Fitting a nanobody to a DUF4258 domain-containing protein

A surface that mixes greasy side chains with charged ones poses a chemical problem: a binder must cover the former without stranding the latter away from water. The site on this bacterial DUF4258 domain-containing protein is such a surface, with largely hydrophobic strands, histidine and arginine on a helix, and tryptophan and charged residues in loops. All structures and binding effects here are computed estimates that await experimental confirmation.

Target sequence: MKQAEFRFWVDAETGEAHIYRHGVTEAEVEEVFDFGVEVHTGRGDTRVLEGPTAAGQVLRVVYLPEPDADAVFVITAYRLEGKALQSYQKRRRKRSR

Starting nanobody: QVQLQESGGGLVQAGGSLRLSCAASGTSVRFAVMGWYRQAPGKERELVASIDLFGDTDYADSVKGRFTISRDNAKNTVYLQMNSLKPEDTAVYYCAVDLNLGPPDTYEYDYWGQGTQVTVSS

Modelled complex:
Amino acid sequence: MKQAEFRFWVDAETGEAHIYRHGVTEAEVEEVFDFGVEVHTGRGDTRVLEGPTAAGQVLRVVYLPEPDADAVFVITAYRLEGKALQSYQKRRRKRSR
Amino acid sequence: QVQLQESGGGLVQAGGSLRLSCAASGTSVRFAVMGWYRQAPGKERELVASIDLFGDTDYADSVKGRFTISRDNAKNTVYLQMNSLKPEDTAVYYCAVDLNLGPPDTYEYDYWGQGTQVTVSS
Repeated sequence: MKQAEFRFWVDAETGEAHIYRHGVTEAEVEEVFDFGVEVHTGRGDTRVLEGPTAAGQVLRVVYLPEPDADAVFVITAYRLEGKALQSYQKRRRKRSR
Repeated sequence: QVQLQESGGGLVQAGGSLRLSCAASGTSVRFAVMGWYRQAPGKERELVASIDLFGDTDYADSVKGRFTISRDNAKNTVYLQMNSLKPEDTAVYYCAVDLNLGPPDTYEYDYWGQGTQVTVSS
């Protein structure tokens, strides 16, 4: 699969990708970009993508597009649970079928 | 190390205005949820205003229309503009930052400033 380059925000205190705080890996985020659906355009340029990983977990990914570098800058990502997951599942059923 | 330094507090007459500043170091205010809290003597600390990484703001009902939170990413600073001040606004005001950036109902304000006193005389 060919995608834009992925860049991940690094926590200044830990020196690690911020998504690690939520137990999310770079590979899982990239999988969501393959199969996810953009759910809204935030204020300014911030975007939100939701979709499954290969393992079937649903992530919400918050990112900035970087079109000049043919890249995306991932700020945070976390698993959807509870009401947020239920809302995603309702939207996905409505869209896909 | 994350540090927050509040400034701009003081004594002001009712109806007056103050602007509080919160200078951050060790983190970026752009990629954080920033909040202002206040605590009056004998009362619990309460949220006054917050601004998330999307720029969406939230305010306590008691300050809506009078207080405005904003941020200046170039100066790594968050502000609280307080207008039409009332004696009931007298409190120590604290700046706080959440770096978790998880679901909105999971904000954990990890770091706090030392506070700045605001006193509004009648």

Numbering is sequential along each chain and follows no antibody scheme. Every swap is made in the nanobody, and each variant is built on and compared with the running best, initially the starting design.

The first variant combines L101E, D110Y and Y111Q in CDR3. Leu101 packs against the target's Trp9, His18 and Thr76, Asp110 grazes Arg21, and Tyr111 hydrogen-bonds to Glu13. Should these swaps be made, predicted recognition of the target will deteriorate sharply. No reliable pose emerges. Burying a carboxylate in place of leucine is a plausible cause, though the swaps cannot be separated.

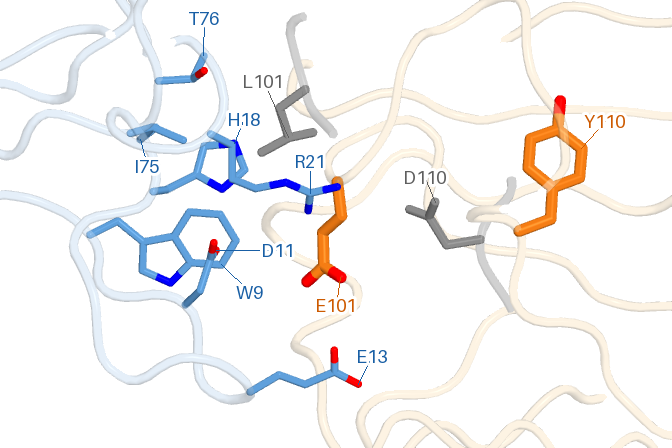
L101E and D110Y on the earlier pose near target Trp9, His18 and Arg21, with old side chains gray, new ones orange and target residues blue. In every panel, a dashed line is a polar contact in that particular model; the text counts only contacts that most of the models share.

N100H changes a CDR3 asparagine whose backbone hydrogen-bonds to the target's His18 and His22. The swap appears inconsequential for predicted binding and is not kept. The backbone bonds, which need no particular side chain, persist, and the new ring rests on His22 without evident benefit.

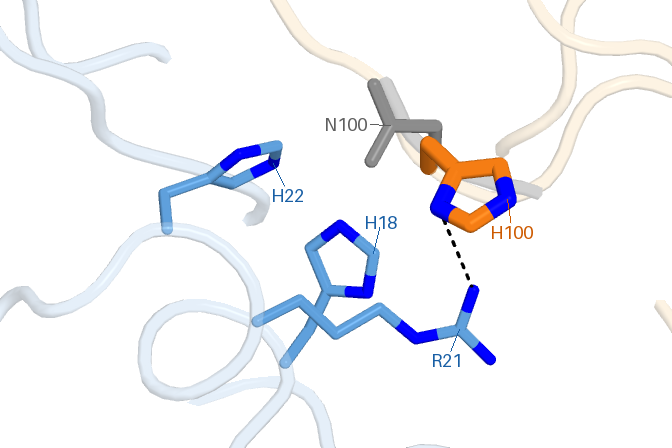
N100H beside target His18, Arg21 and His22.

F54V shrinks a CDR2 residue that lies against the target's Thr46, Val48 and Val62. This variant's computed affinity probably rises above that of the running best, and it takes over. Valine packs only on Thr46, so the contacts do not explain the gain; a smaller side chain may let the loop settle more comfortably.

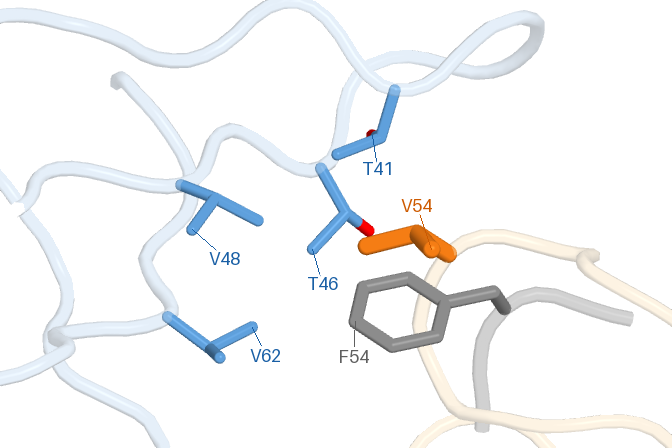
F54V with target Thr46, Val48 and Val62.

N100H returns alongside D105E and D110Q. Asn100 bonds through its backbone to the target's His18 and His22, while neither CDR3 aspartate has a lasting contact. The model's output is improved binding, and all three swaps are carried forward. His100 keeps the backbone bonds and now both packs against and hydrogen-bonds to Arg21, while Glu105 and Gln110 stay clear of the target. The arginine contact may help, but this variant does not isolate it.

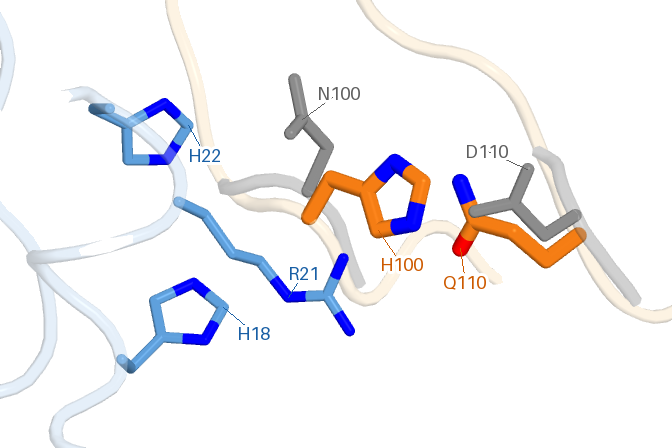
N100H and D110Q with target His18, Arg21 and His22.

Next come F31T, L53R and V54I. Phe31 in CDR1 sits among the target's Trp9, Leu64, Phe73 and Ile75. Leu53 packs on Val62 and bonds through its backbone to Thr46, and Val54 only brushes the nearby surface. The variant shows greatly reduced binding in the prediction, with no dependable pose. Threonine probably cannot fill the space left by the ring, and arginine brings charge to a greasy spot.

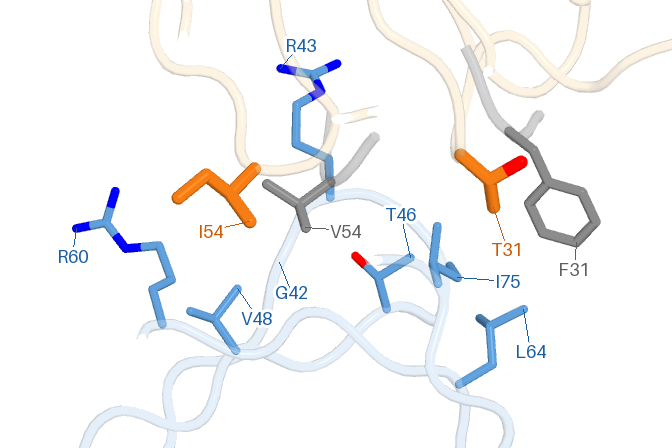
V54I and F31T with target Thr46, Val48, Leu64 and Ile75.

F31L, L101Y and P104I alter Phe31 in that hydrophobic cluster, Leu101 against the target's Trp9, His18 and Thr76, and Pro104 at the edge of Tyr78. Together they render the modelled binder far less sticky, and it finds no convincing placement. Since the new residues are largely hydrophobic too, shape may matter as much as greasiness.

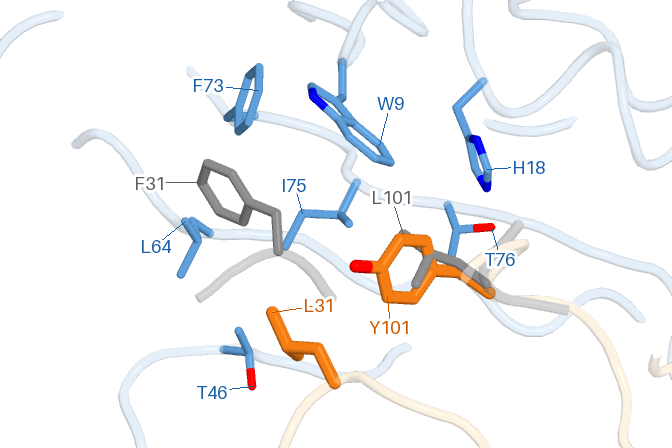
L101Y and F31L with target Trp9, His18, Phe73 and Ile75.

P103Y replaces the CDR3 proline that packs on the target's Tyr78. Should this swap be made, recognition is expected to deteriorate severely. No credible pose remains, and here a single swap is responsible. Proline's compact ring restrains the backbone, so tyrosine may loosen the loop or simply be too large.

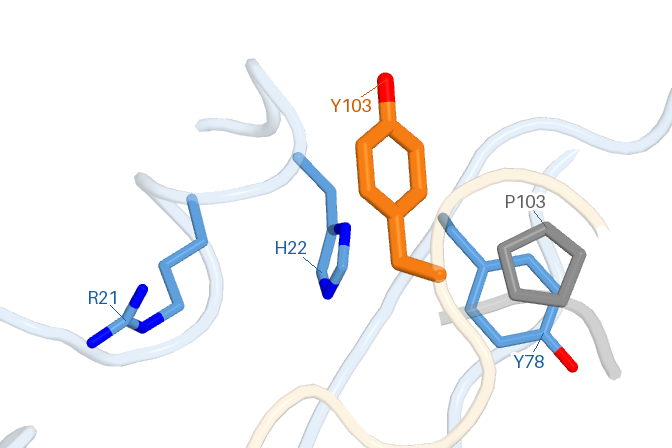
P103Y on the earlier pose near target Arg21, His22 and Tyr78.

G55S adds a side chain to a CDR2 glycine with no stable contact. It appears to leave predicted binding about the same and is set aside. Serine makes no stable contact either, suggesting room for a small polar group but little for it to do.

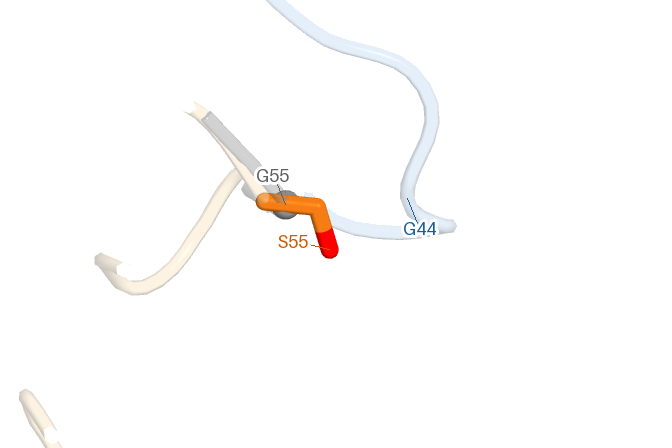
G55S near target Gly44.

Another variant joins F31V, L99R and G102W. Phe31 occupies its hydrophobic cluster, while in CDR3 Leu99 skims the target's His18 and Gly102 skims His22 and Tyr78. Computed affinity probably sinks far below that of the running best, and no pose is trustworthy. Valine may underfill the cluster, arginine may be repelled by the target's Arg21, and tryptophan may crowd the loop.

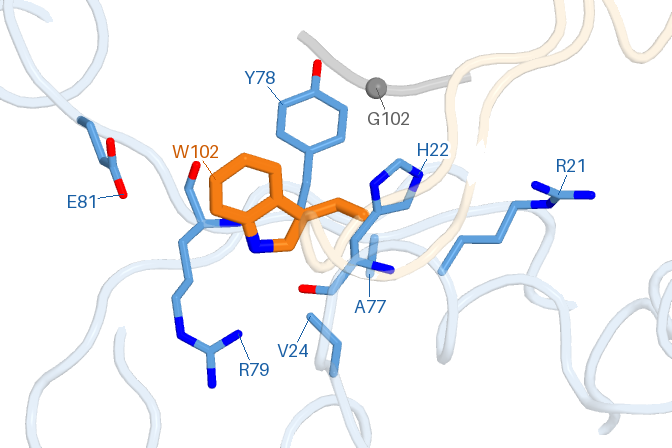
G102W on the earlier pose near target His22 and Tyr78.

H100Q, L101Y and G102D rewrite a stretch of CDR3. His100 engages the target's His18, Arg21 and His22, Leu101 packs on Trp9, His18 and Thr76, and Gly102 lightly touches His22 and Tyr78. The model reports heavily impaired binding and no reliable pose. This closely fitted stretch may not accept extra bulk or charge, though no one swap can be blamed.

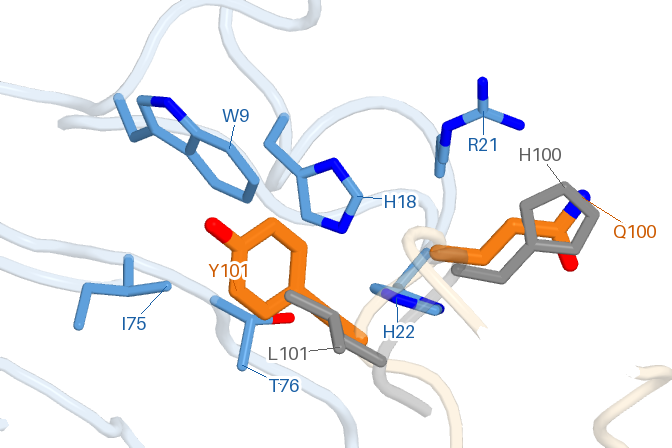
L101Y and H100Q on the earlier pose near target Trp9, His18, Arg21 and His22.

S28L in CDR1 is then combined with L53Q and G55S. Ser28 and Gly55 have no lasting contacts, while Leu53 packs on the target's Val62 and bonds through its backbone to Thr46. The variant shows improved predicted binding and becomes the running best. Gln53 keeps Val62 but loses the bond, Ser55 grazes Arg43, and Leu28 makes no lasting contact. Elsewhere, Val54 gains packing on Arg47, the backbone bond to His18 passes from His100 to Leu99, and the Leu101 backbone gains a bond to His22. The benefit may therefore come indirectly, from a reseating of the loops.

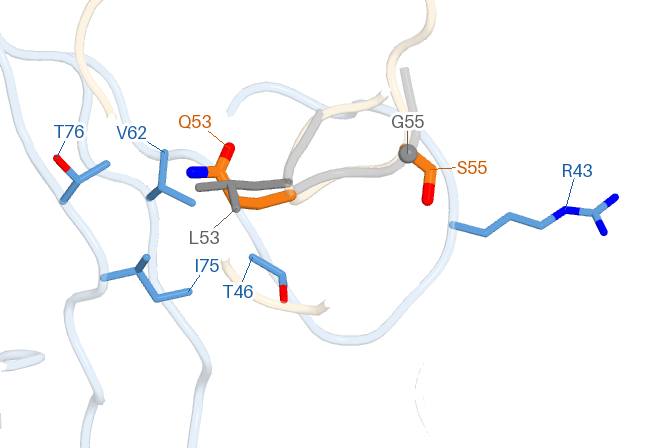
L53Q and G55S with target Arg43, Thr46 and Val62.

H100N restores asparagine where histidine packs against and hydrogen-bonds to the target's Arg21, with a backbone bond to His22. The reversal renders the binder less sticky in the model and is dropped. Asn100 bonds through its backbone to His18 and His22, but its hold on Arg21 is gone, as are the bonds from Leu99 to His18 and Leu101 to His22. Histidine made no clear difference in the starting design, so its value seems to depend on a setting in which it reaches Arg21.

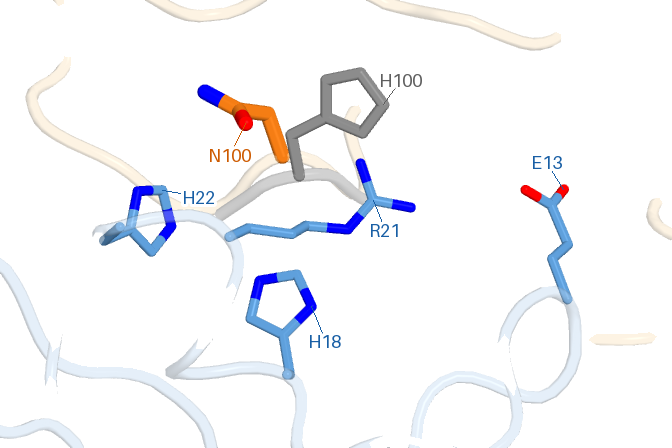
H100N with target His18, Arg21 and His22.

R30N, V54N and L101T touch all three loops. Arg30 forms a salt bridge with the target's Asp45 and packs on Leu64, Val54 lies against Thr46, Arg47 and Val48, and Leu101 rests on Trp9, His18 and Thr76. Should these swaps be made, modelled recognition will deteriorate steeply. No dependable pose is found, perhaps because a charge pair and nonpolar packing are given up together.

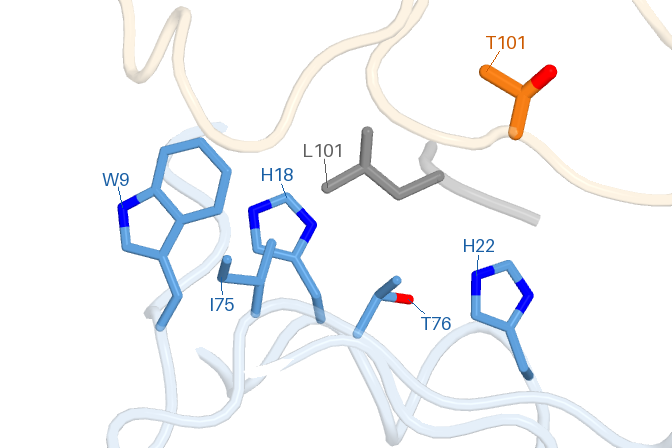
L101T on the earlier pose near target Trp9, His18 and Thr76.

T27L changes a CDR1 threonine in glancing contact with the target's Trp9. It appears strongly detrimental to predicted binding. Leucine makes no lasting contact, Phe31 loses Leu64, and the bond to His18 moves from Leu99 back to His100. These modest shifts do not account for so large a loss; threonine may help to shape CDR1.

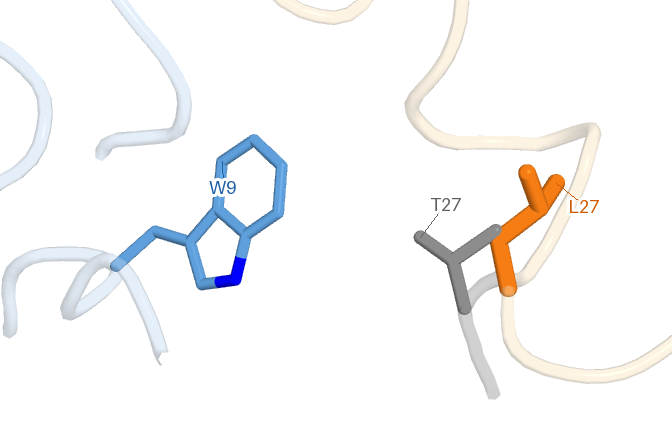
T27L beside target Trp9.

R30L removes the arginine that pairs with the target's Asp45 and packs on Leu64. Computed affinity probably falls well below that of the running best. The pose shifts: Leu30 bonds through its backbone to Arg43, Phe31 leaves Trp9 and Phe73 for Thr46 and Val62, Leu28 moves onto Trp9, and Gln53 loses Val62. The arginine's contacts may be what holds CDR1 in register.

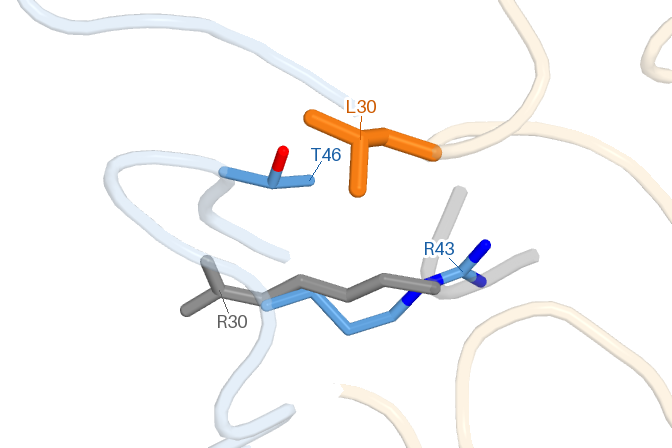
R30L with target Arg43 and Thr46, the old binder laid onto the new pose.

R30P, Q53L and D56E alter the same arginine, the glutamine on the target's Val62, and a CDR2 aspartate that began paired with Arg43 but now has no steady partner. The model returns much impaired binding. In a shifted pose, Pro30 packs on Arg43, Leu53 packs on Val48, and Glu56 gains a hydrogen bond to Ser87 and a salt bridge to Arg91. Phe31 again leaves Trp9 and Phe73, which suggests that losing Arg30 contributes and that the new polar contacts cannot compensate.

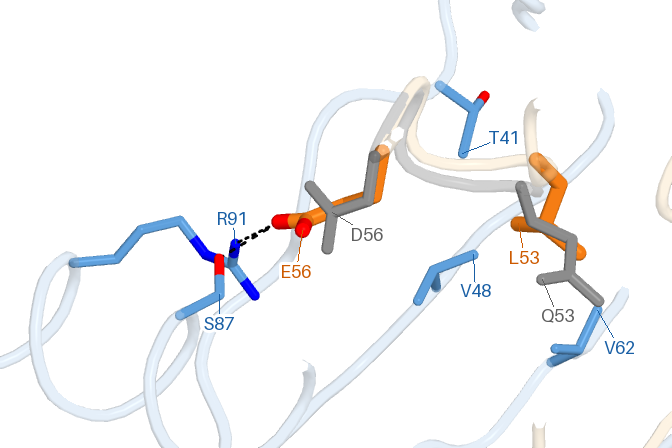
Q53L and D56E with target Val48, Ser87 and Arg91, the old binder laid onto the new pose.

The best design overall carries S28L, L53Q, F54V, G55S, N100H, D105E and D110Q. It is predicted to bind far better than the starting nanobody, with moderate confidence in the modelled interface.

Final nanobody: QVQLQESGGGLVQAGGSLRLSCAASGTLVRFAVMGWYRQAPGKERELVASIDQVSDTDYADSVKGRFTISRDNAKNTVYLQMNSLKPEDTAVYYCAVDLHLGPPETYEYQYWGQGTQVTVSS

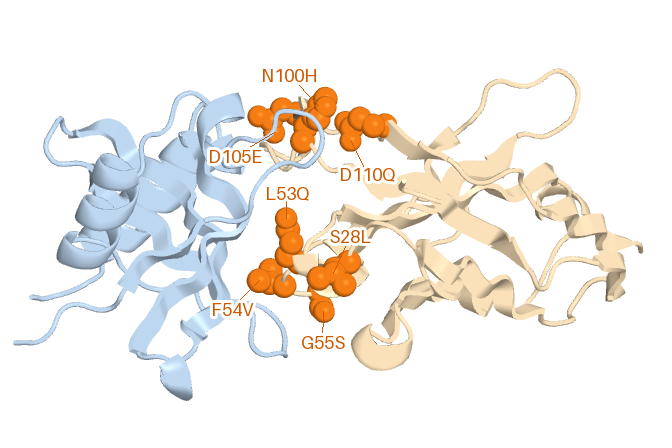
The final complex, with the target pale blue, the binder pale orange and side chains that differ from the start as orange spheres.

The predictions favor a binder that covers the target's Trp9 region with Phe31 and Leu101, although these positions were varied only alongside others. They favor arginine at 30 to pair with the target's Asp45, proline at 103 against Tyr78, and histidine at 100 where it can reach Arg21, with the CDR3 backbone bonding to His18, His22 and Thr76. In CDR2, compact valine is preferred to phenylalanine at 54, and glutamine at 53 can cover the target's Val62. They disfavor removing Arg30, putting tyrosine at 103 or replacing Thr27 with leucine, and, less certainly, shrinking Phe31 or adding bulk or polarity at 101 and 102.